Target, a tail assembly chaperone from an unclassified Caudoviricetes virus: MSDVEKIESPEVAHYDKIQSEELSKLAGLYAEAEKRDDNDPLMLQEKMTFYGMIYEIMGDMEALATGQEKLAYAYRQEVSARKFIHTKQIEENGSMRKLTGEERKAVAELAVRKYRRNEARFAEESKKWKNRRESVLEQINIMKRRQDLFADQWNKANALNGYS

Starting nanobody, numbered sequentially along the chain: EVQLVESGGGLVQPGGSLRLSCAASGSISSSFILAWYRQAPGKGRELVAGILDNGLTSYADSVKGRFTISRDNAKNTLYLQMNSLRPEDTAVYYCAFLPFGVGPSGQYSYWGQGTLVTVSS

Predicted structure:
């Protein structure tokens, strides 16, 4: 049975399964990060580590979505070509008629509609993961700036305590 | 800026059902993950269920088949339907909205105050 004849595409099923597993991991990492107090420099550093792990997972999901997009494209091209080659006649009014080249192209394009939609979906998913990842990186950068502020305050406090 | 209010907690017998609600008082248009967490006495906070902006869900193994997370975007409300409740489900339940970035208020995530669920005969 060809992939064209299936309602559920393997690339969609695989992506949905991985996304569900990674959602659980992401939610767990956000919960660990929430336990860390931004006003405690050591806890802030731990929070940044959890966000680094979140950042990495989002990069993996971006790559997966891009890979699934490319698979959907490859399936679309293969199925379109096969349909064009093998669909030469159509039944009309109880008899067979040869299709024109343009009609055969149209039949092939209709046959791959699901793959074209999956391709578009995965392009959108990849873009969403990229945007999420960029937002997480900005959160990490904000935490780094806060960490630098704590270091400056610590150095000022130690200089004052050392004053004689 | 988003403020979250949980409701629907209470005392229920084993085998019973409860439905928790989490109403948002601000924009959640940038929500990434909406989730329910719980914290039992003397234990850490754990994930119960999560839902992505595309509708995909995930559940802790201990609640699979018994709990259902859902969202109503028109009402800016997150739900947790809890069926076949057990004494081990006794905890304070928190909702969380995990936006993409820092969020309008400079926060990394938004958390409710919690609602107590007690499962006891």
């Amino acid at each position: 049975m060809s992939d064209v004849e299936k309602i559920e595409s393997p690339e969609v099923a695989h992506y949905d399964k991985i996304q569900s597993e990674e959602l659980s991991k992401l939610a767990g990492l956000y919960a660990e990060a929430e336990k860390r107090d931004d006003n405690d420099p050591l806890m802030l550093q731990e929070k940044m580590t959890f966000y680094g792990m979140i950042y990495e997972i989002m990069g993996d999901m971006e790559a997966l979505a891009t890979g699934q997009e490319k698979l959907a494209y490859a399936y679309r091209q293969e199925v379109s070509a096969r349909k064009f080659i093998h669909t030469k006649q159509i039944e009309e009014n109880g008899s067979m008629r040869k299709l024109t080249g343009e009609e055969r192209k149209a039949v092939a394009e209709l046959a791959v509609r699901k793959y074209r939609r999956n391709e578009a979906r995965f392009a959108e998913e990849s873009k969403k993961w990229k945007n999420r990842r960029e937002s997480v990186l900005e959160q990490i950068n904000i935490m780094k700036r806060r960490q630098d502020l704590f270091a400056d305050q610590w150095n000022k406090a130690n200089a004052l305590n050392g004053y004689s | 800026e988003v403020q979250l209010v949980e409701s629907g907690g209470g005392l229920v017998q084993p085998g019973g059902s409860l439905r928790l609600s989490c109403a948002a008082s601000g924009s959640i248009s940038s929500s990434f993950i909406l989730a329910w967490y719980r914290q039992a006495p003397g234990k850490g906070r754990e994930l119960v269920a999560g839902i992505l902006d595309n509708g995909l869900t995930s559940y802790a193994d201990s609640v699979k088949g018994r709990f259902t997370i859902s969202r109503d975007n028109a009402k800016n409300t997150l739900y947790l339907q809890m069926n076949s409740l057990r004494p081990e489900d006794t905890a304070v339940y928190y909702c969380a909205f995990l936006p993409f970035g820092v969020g309008p208020s400079g926060q990394y995530s938004y958390w409710g105050q919690g609602t107590l669920v007690t499962v006891s005969s």

All the structures and binding effects described here are computer predictions, not laboratory measurements.

## Positions 32, 53 and 100

The nanobody's Phe32 rests against the target's Leu26, Met58, Trp129 and Arg132, while its Asp53 forms a salt bridge with that arginine and its Phe100 leans on it. What do p.Phe32Met, p.Asp53Ser and p.Phe100Tyr do together?

Prediction: Affinity falls, and the starting sequence remains the working design. The candidate cannot be placed reliably. Serine cannot keep the salt bridge, but any of the three mutations could be responsible.

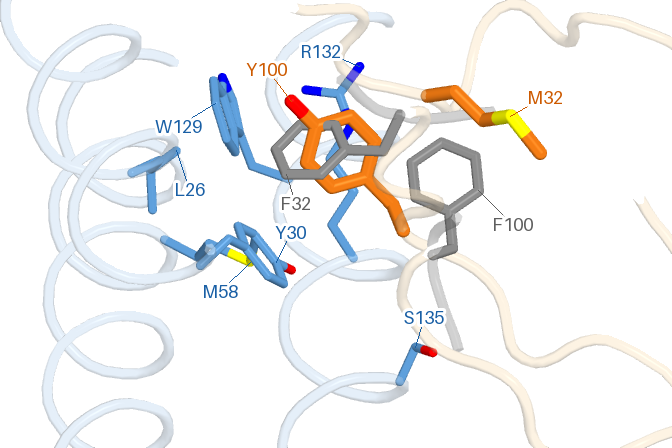
Mutations p.Phe100Tyr and p.Phe32Met near the target's Leu26, Met58, Trp129 and Arg132, with old side chains gray, new ones orange and target residues blue. Throughout, dashed lines are the polar contacts of just the one model drawn; the text goes by what most predictions agree on, which may be fewer bonds.

## Positions 58 and 102

In CDR2, Ser58 hydrogen-bonds to the backbone of the target's Ser20 and touches its Leu23. In CDR3, Val102 meets the target's Gln139 and Ile142. How do p.Ser58Met and p.Val102Gly fare?

Prediction: Affinity falls, with no dependable binding geometry, so both are dropped. Removing a hydroxyl and a hydrophobic side chain may weaken two separate contacts at once.

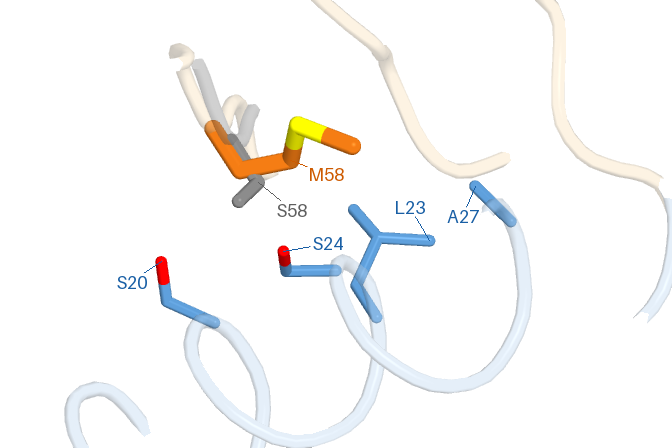
Mutation p.Ser58Met beside the target's Ser20, Leu23 and Ser24.

## Positions 33 and 102

Ile33, in CDR1, lies against the target's Leu23, and Val102 against the target's Gln139 and Ile142. What happens with two aromatic replacements, p.Ile33Phe and p.Val102Trp?

Prediction: The pair lowers affinity and is discarded. The rings may be too bulky here, though the modelled complex is too uncertain to show a clash.

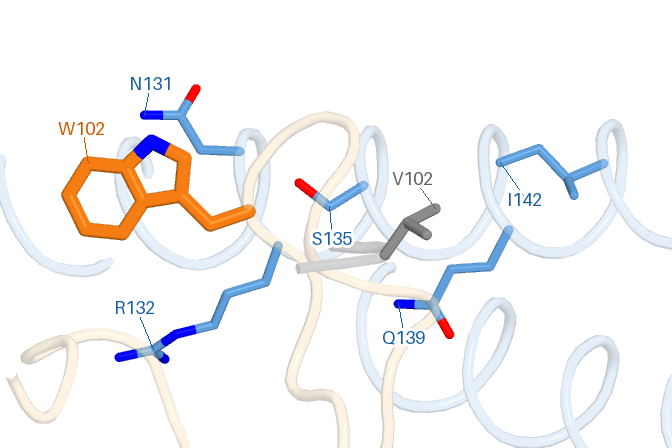
Mutation p.Val102Trp, laid onto the earlier design's pose, near the target's Gln139 and Ile142.

## Position 33

The mutation p.Ile33Asn puts a polar amide in place of the hydrocarbon touching the target's Leu23. How does it do alone?

Prediction: Affinity falls, the placement becomes doubtful, and Ile33 stays. In this version of the interface, isoleucine probably supplies a hydrophobic contact that asparagine cannot.

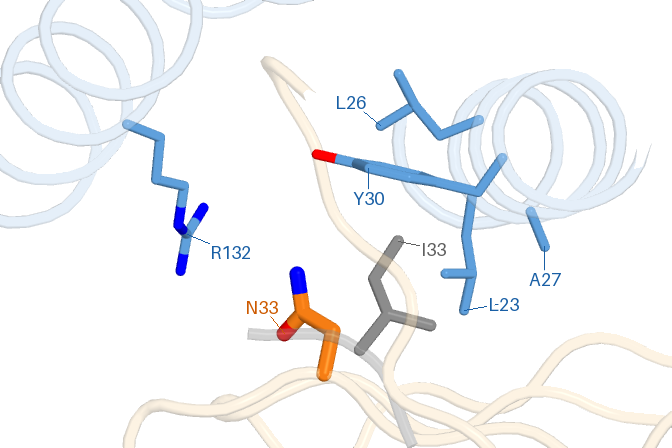
Mutation p.Ile33Asn, laid onto the earlier design's pose, near the target's Leu23 and Tyr30.

## Positions 100 and 108

Two CDR3 rings meet the target: Phe100 at its Arg132, and Tyr108 at its Tyr51, Gln139 and Met143. What follows from shrinking both with p.Phe100Gly and p.Tyr108Val?

Prediction: Affinity rises, and this candidate becomes the working design. Gly100 only grazes the target's Arg132 and Ser135, while Val108 keeps the contacts with Tyr51 and Gln139 but loses Met143. Lost contacts do not explain a gain, although a slimmer loop may settle more easily against the target's helices.

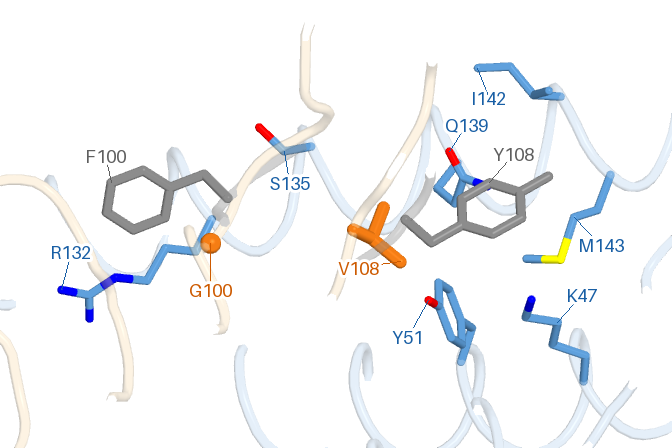
Mutations p.Tyr108Val and p.Phe100Gly with the target's Tyr51, Arg132, Ser135, Gln139 and Met143.

## Position 52

Leu52, in CDR2, sits against the target's Gln19 and Leu23. What does the larger side chain of p.Leu52Trp do?

Prediction: Affinity falls, so leucine is retained. No trustworthy arrangement emerges, and tryptophan's double ring may simply be too large for the space.

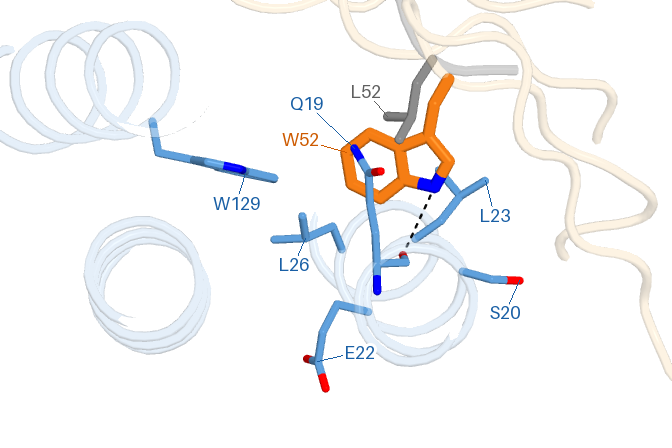
Mutation p.Leu52Trp near the target's Gln19, Leu23 and Leu26.

## Positions 32 and 98

Phe32 covers the target's Leu26, Met58, Trp129 and Arg132, and Leu98 in CDR3 touches the target's Tyr30. What is the effect of p.Phe32Gly with p.Leu98Lys?

Prediction: A steep fall in affinity rules out the candidate, which has no clear docking position. Stripping away one hydrophobic side chain and giving another a charge probably undermines the nonpolar part of the interface.

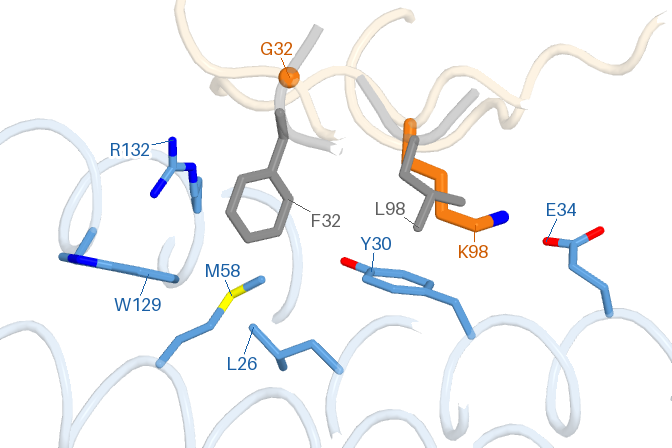
Mutations p.Phe32Gly and p.Leu98Lys near the target's Leu26, Tyr30, Met58 and Trp129.

## Positions 58 and 109

Ser58 hydrogen-bonds to the backbone of the target's Ser20, and Ser109 to the target's Glu34. How do p.Ser58Tyr and p.Ser109Lys change things?

Prediction: Affinity falls sharply, the geometry is unresolved, and both serines stay. Lysine could in principle pair with the glutamate, but either long side chain may fit poorly where a short one made a hydrogen bond.

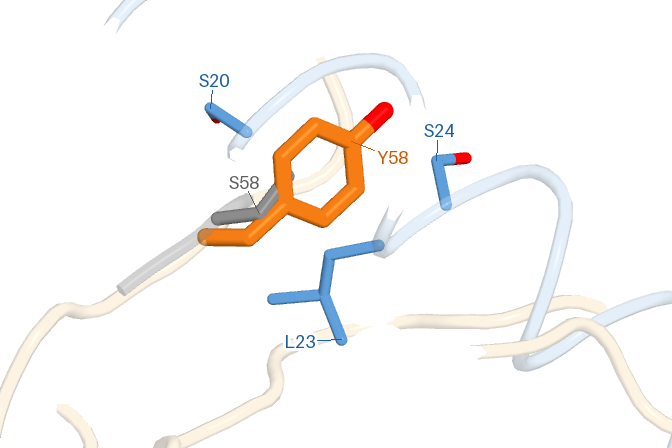
Mutation p.Ser58Tyr, laid onto the earlier design's pose, beside the target's Ser20, Leu23 and Ser24.

## Position 58

On its own, p.Ser58Gly removes the side chain that bonds to the backbone of the target's Ser20 and touches its Leu23. What is the result?

Prediction: Affinity falls a long way, leaving no credible complex, and the mutation is rejected. Methionine and tyrosine also appeared in weaker candidates, so this position seems to need serine's small hydroxyl at this stage.

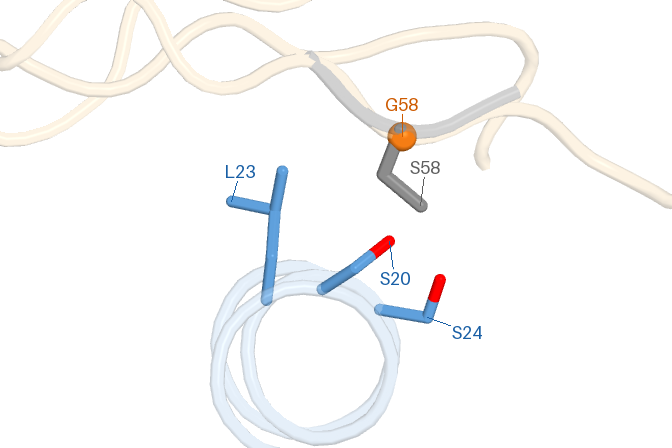
Mutation p.Ser58Gly beside the target's Ser20, Leu23 and Ser24.

## Positions 50 and 108

Gly50, in CDR2, just brushes the target's Leu23, while Val108 contacts the target's Tyr51 and Gln139. What comes of p.Gly50Pro and p.Val108Thr?

Prediction: Affinity rises, and both enter the working design. Pro50 nestles against the target's Leu23 and Ala27, although Ser58 loses its own contact with that leucine. Thr108 keeps only the target's Gln139. Proline may add nonpolar surface and stiffen the backbone, but its contribution is not isolated.

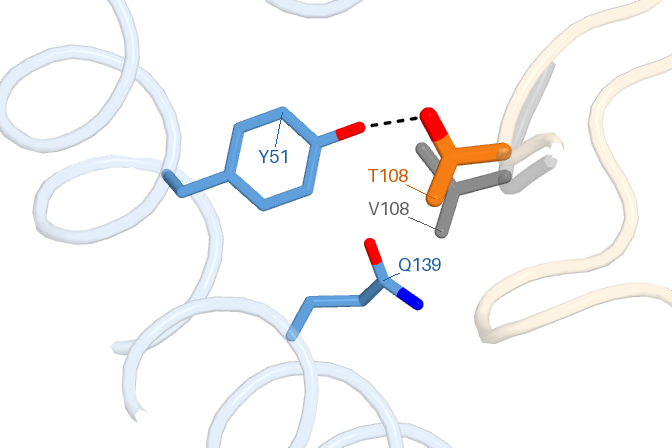
Mutation p.Val108Thr with the target's Tyr51 and Gln139.

## Positions 33, 56 and 57

Ile33 touches the target's Leu23, Leu56 meets the target's Gln19 and Ser20, and Thr57's backbone hydrogen-bonds to that serine. What do p.Ile33Gly, p.Leu56Gln and p.Thr57Pro bring?

Prediction: The fall in affinity is large, and none is kept. The pose is unreliable, but two hydrophobic side chains are gone, and proline, lacking a backbone NH, could disrupt the hydrogen bonding.

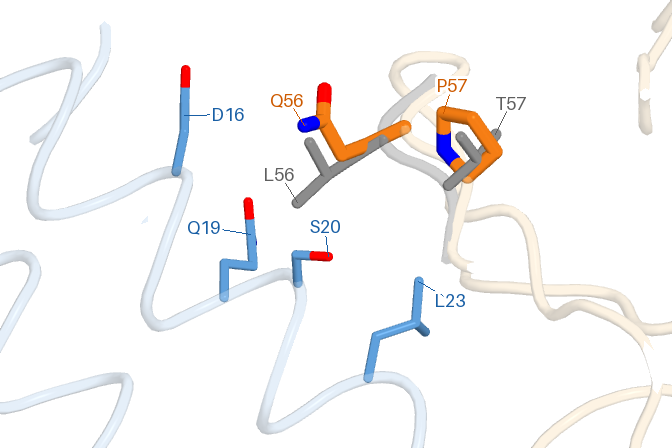
Mutations p.Leu56Gln and p.Thr57Pro, laid onto the earlier design's pose, near the target's Gln19 and Ser20.

## An aromatic at position 33

With p.Ile33Tyr, a hydroxyl-bearing ring replaces the branched side chain next to the target's Leu23. How does the candidate compare?

Prediction: Affinity falls markedly, with no convincing fit, so Ile33 stays. Smaller and larger replacements have both fared poorly, suggesting that this pose depends on isoleucine's shape.

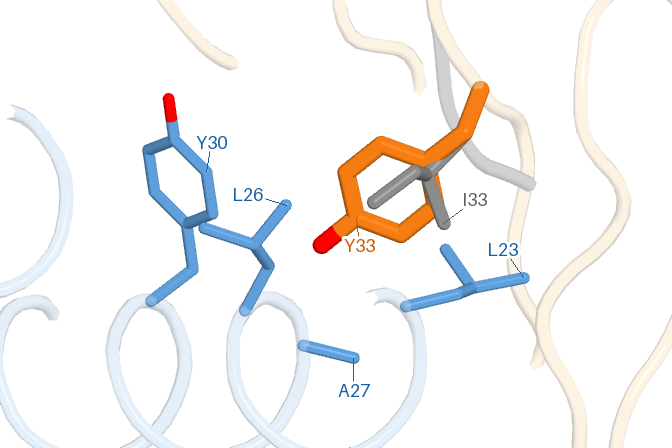
Mutation p.Ile33Tyr near the target's Leu23, Leu26, Ala27 and Tyr30.

## Position 52 revisited

Leu52 still contacts the target's Gln19 and Leu23. What does p.Leu52Phe do there?

Prediction: Affinity rises, giving a new working design with a shifted pose. Phe52 lies across the target's Leu23, Leu26 and Ala27. Phe32 gains contacts with the same two leucines and Ile33 reaches the target's Tyr30, while the framework's Tyr37 and Leu47 let go of Ala27. A single ring seems to suit this hydrophobic patch better than tryptophan's two, though tryptophan was tried before Pro50 arrived.

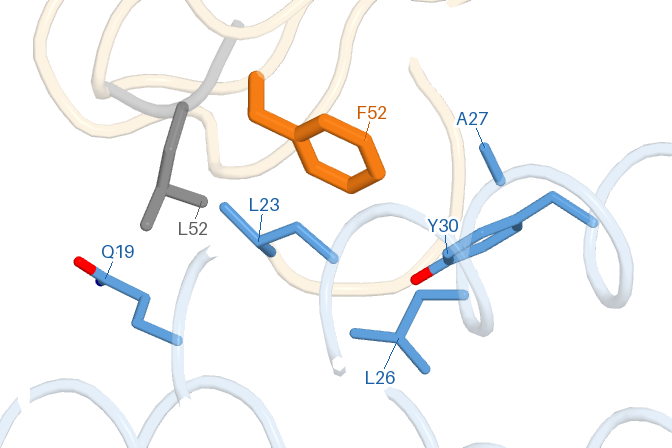
Mutation p.Leu52Phe with the target's Leu23, Leu26, Ala27 and Tyr30.

## Positions 33, 56 and 108

Ile33 now touches the target's Tyr30, and Leu56 the target's Leu23. Thr108 meets the target's Ser135 and Glu138 and hydrogen-bonds to its Gln139. What happens with p.Ile33Asn, p.Leu56His and p.Thr108Asp?

Prediction: Affinity rises, and all three join the working design as the pose moves again. His56 keeps the Leu23 contact and adds a hydrogen bond to the target's Ser24. Asn33 only skims the target's Arg132, and Asp108 has no consistent partner.

Elsewhere, the nanobody's Ser31 engages the target's Lys128 and Arg132, while Phe32 leaves the target's Leu23, Leu26 and Met58. The new polar contacts may account for the gain, but no single mutation can be credited. Asn33 lowered predicted affinity earlier, so its effect probably depends on the pose and accompanying mutations.

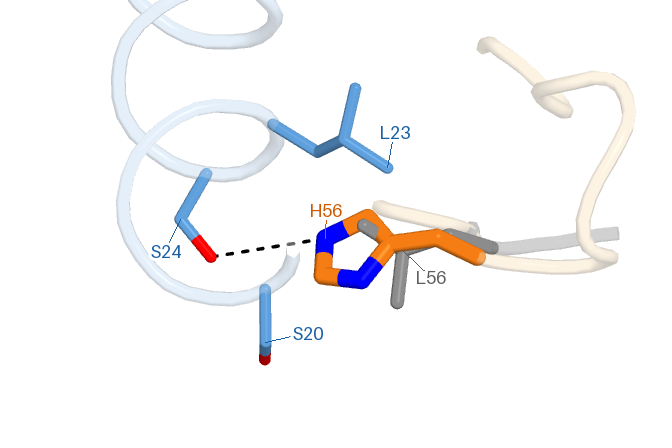
Mutation p.Leu56His beside the target's Ser20, Leu23 and Ser24.

## Positions 106 and 110

In CDR3, Gly106 lightly brushes the target's Gln139, and Tyr110 makes no lasting contact. What do p.Gly106Pro and p.Tyr110Leu change?

Prediction: Affinity holds about level, and the working design is unchanged. Pro106 only grazes the target's Gln139 and Ile142, and Leu110 finds no regular partner, so both positions appear peripheral.

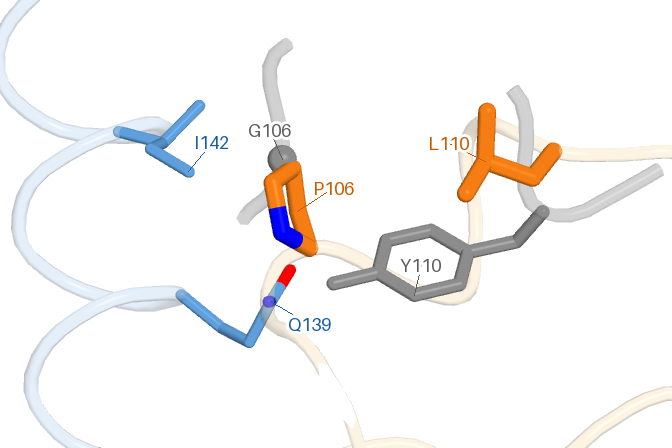
Mutations p.Gly106Pro and p.Tyr110Leu with the target's Gln139 and Ile142.

## Positions 33 and 53

Asn33 skims the target's Arg132. Asp53 forms salt bridges with the target's Lys128 and Arg132 but sits near its like-charged Glu125. How do p.Asn33Ile and p.Asp53Glu fare?

Prediction: Affinity is roughly unchanged, so neither is adopted. Glu53 keeps both bridges without the close approach to Glu125, and Ile33 regains the target's Tyr30. As the pose shifts, Phe32 recovers hydrophobic contacts, but Ser31 loses its partners and Pro50 leaves the target's Ala27. Gains and losses may cancel.

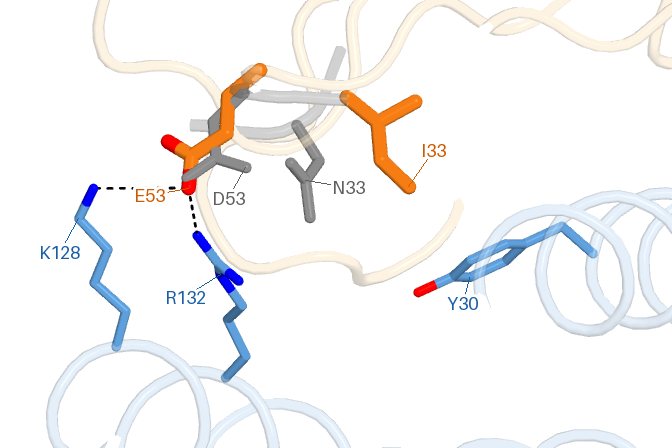
Mutations p.Asp53Glu and p.Asn33Ile with the target's Tyr30, Lys128 and Arg132.

## Positions 53 and 100

Asp53 pairs with the target's Lys128 and Arg132, while Gly100 lies in faint contact with the target's Arg132, Ser135 and Val136. What do the hydrophobic substitutions p.Asp53Met and p.Gly100Leu do?

Prediction: Affinity falls heavily, and the candidate, with no settled pose, is set aside. Methionine cannot form the salt bridges, and leucine may crowd the target helix.

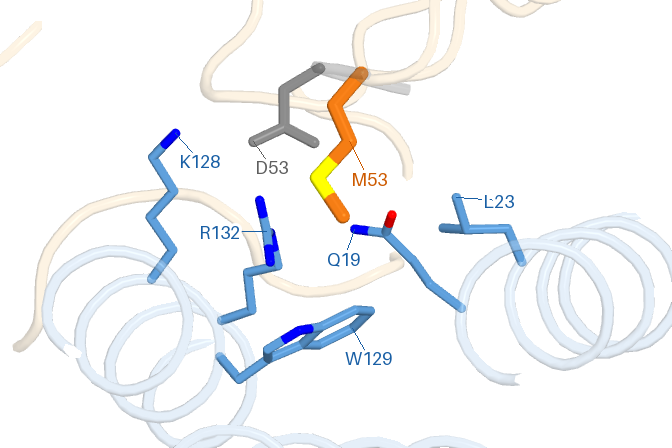
Mutation p.Asp53Met near the target's Lys128, Trp129 and Arg132.

## Positions 53, 56 and 100

Asp53 bridges to the target's Lys128 and Arg132, His56 contacts its Leu23 and Ser24, and Gly100 skirts its Arg132, Ser135 and Val136. What results from p.Asp53Glu, p.His56Gly and p.Gly100Phe?

Prediction: Affinity falls steeply, the placement is uncertain, and none is carried forward. Glu53 was tolerated alongside Ile33, so the likelier causes are losing histidine's contacts or restoring bulk at position 100.

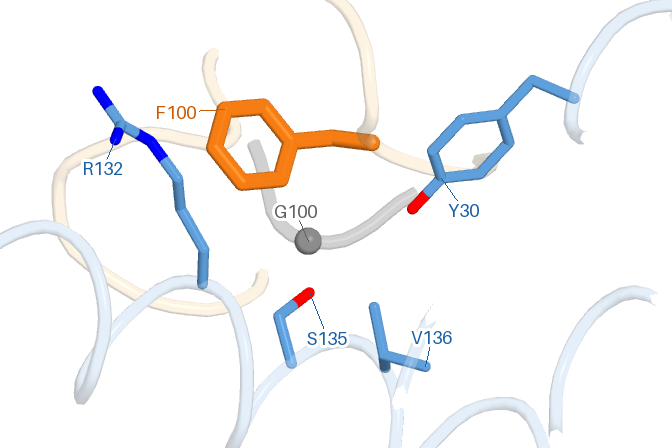
Mutation p.Gly100Phe near the target's Arg132, Ser135 and Val136.

## What this target wants

The best design carries p.Ile33Asn, p.Gly50Pro, p.Leu52Phe, p.Leu56His, p.Phe100Gly and p.Tyr108Asp. Its predicted affinity is far above the starting nanobody's, and its interface is modelled with confidence.

Final sequence: EVQLVESGGGLVQPGGSLRLSCAASGSISSSFNLAWYRQAPGKGRELVAPIFDNGHTSYADSVKGRFTISRDNAKNTLYLQMNSLRPEDTAVYYCAFLPGGVGPSGQDSYWGQGTLVTVSS

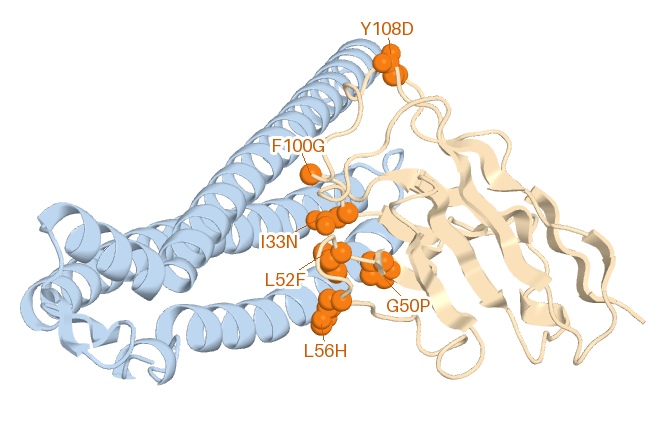
The whole final complex, with the target pale blue, the nanobody pale orange and side chains that differ from the start as orange spheres.

The predictions favor hydrophobic cover for the target's Leu23, Leu26, Ala27 and Tyr30. The nanobody's Phe52 spans all four and is the one improvement traced to a single mutation. Leu47, Pro50, Leu98 and Pro99 surround it, with Pro99's backbone also hydrogen-bonding to the target's Tyr30.

Around that patch, they favor complementary polar groups: an acid at position 53 for the target's Lys128 and Arg132, which Ser31 also engages, Asn54 for the target's Gln19, His56 for its Ser24 and the framework's Arg45 for its Glu34.

They also favor glycine at position 100, a modest side chain at 108 and keeping Ser58. They weigh against tryptophan at 52, aromatics at 33, bulk at 100 and losing the charge at 53, although much of that evidence comes from combined mutations. Because the modelled pose moves as the design changes, a substitution is best judged again in each new setting.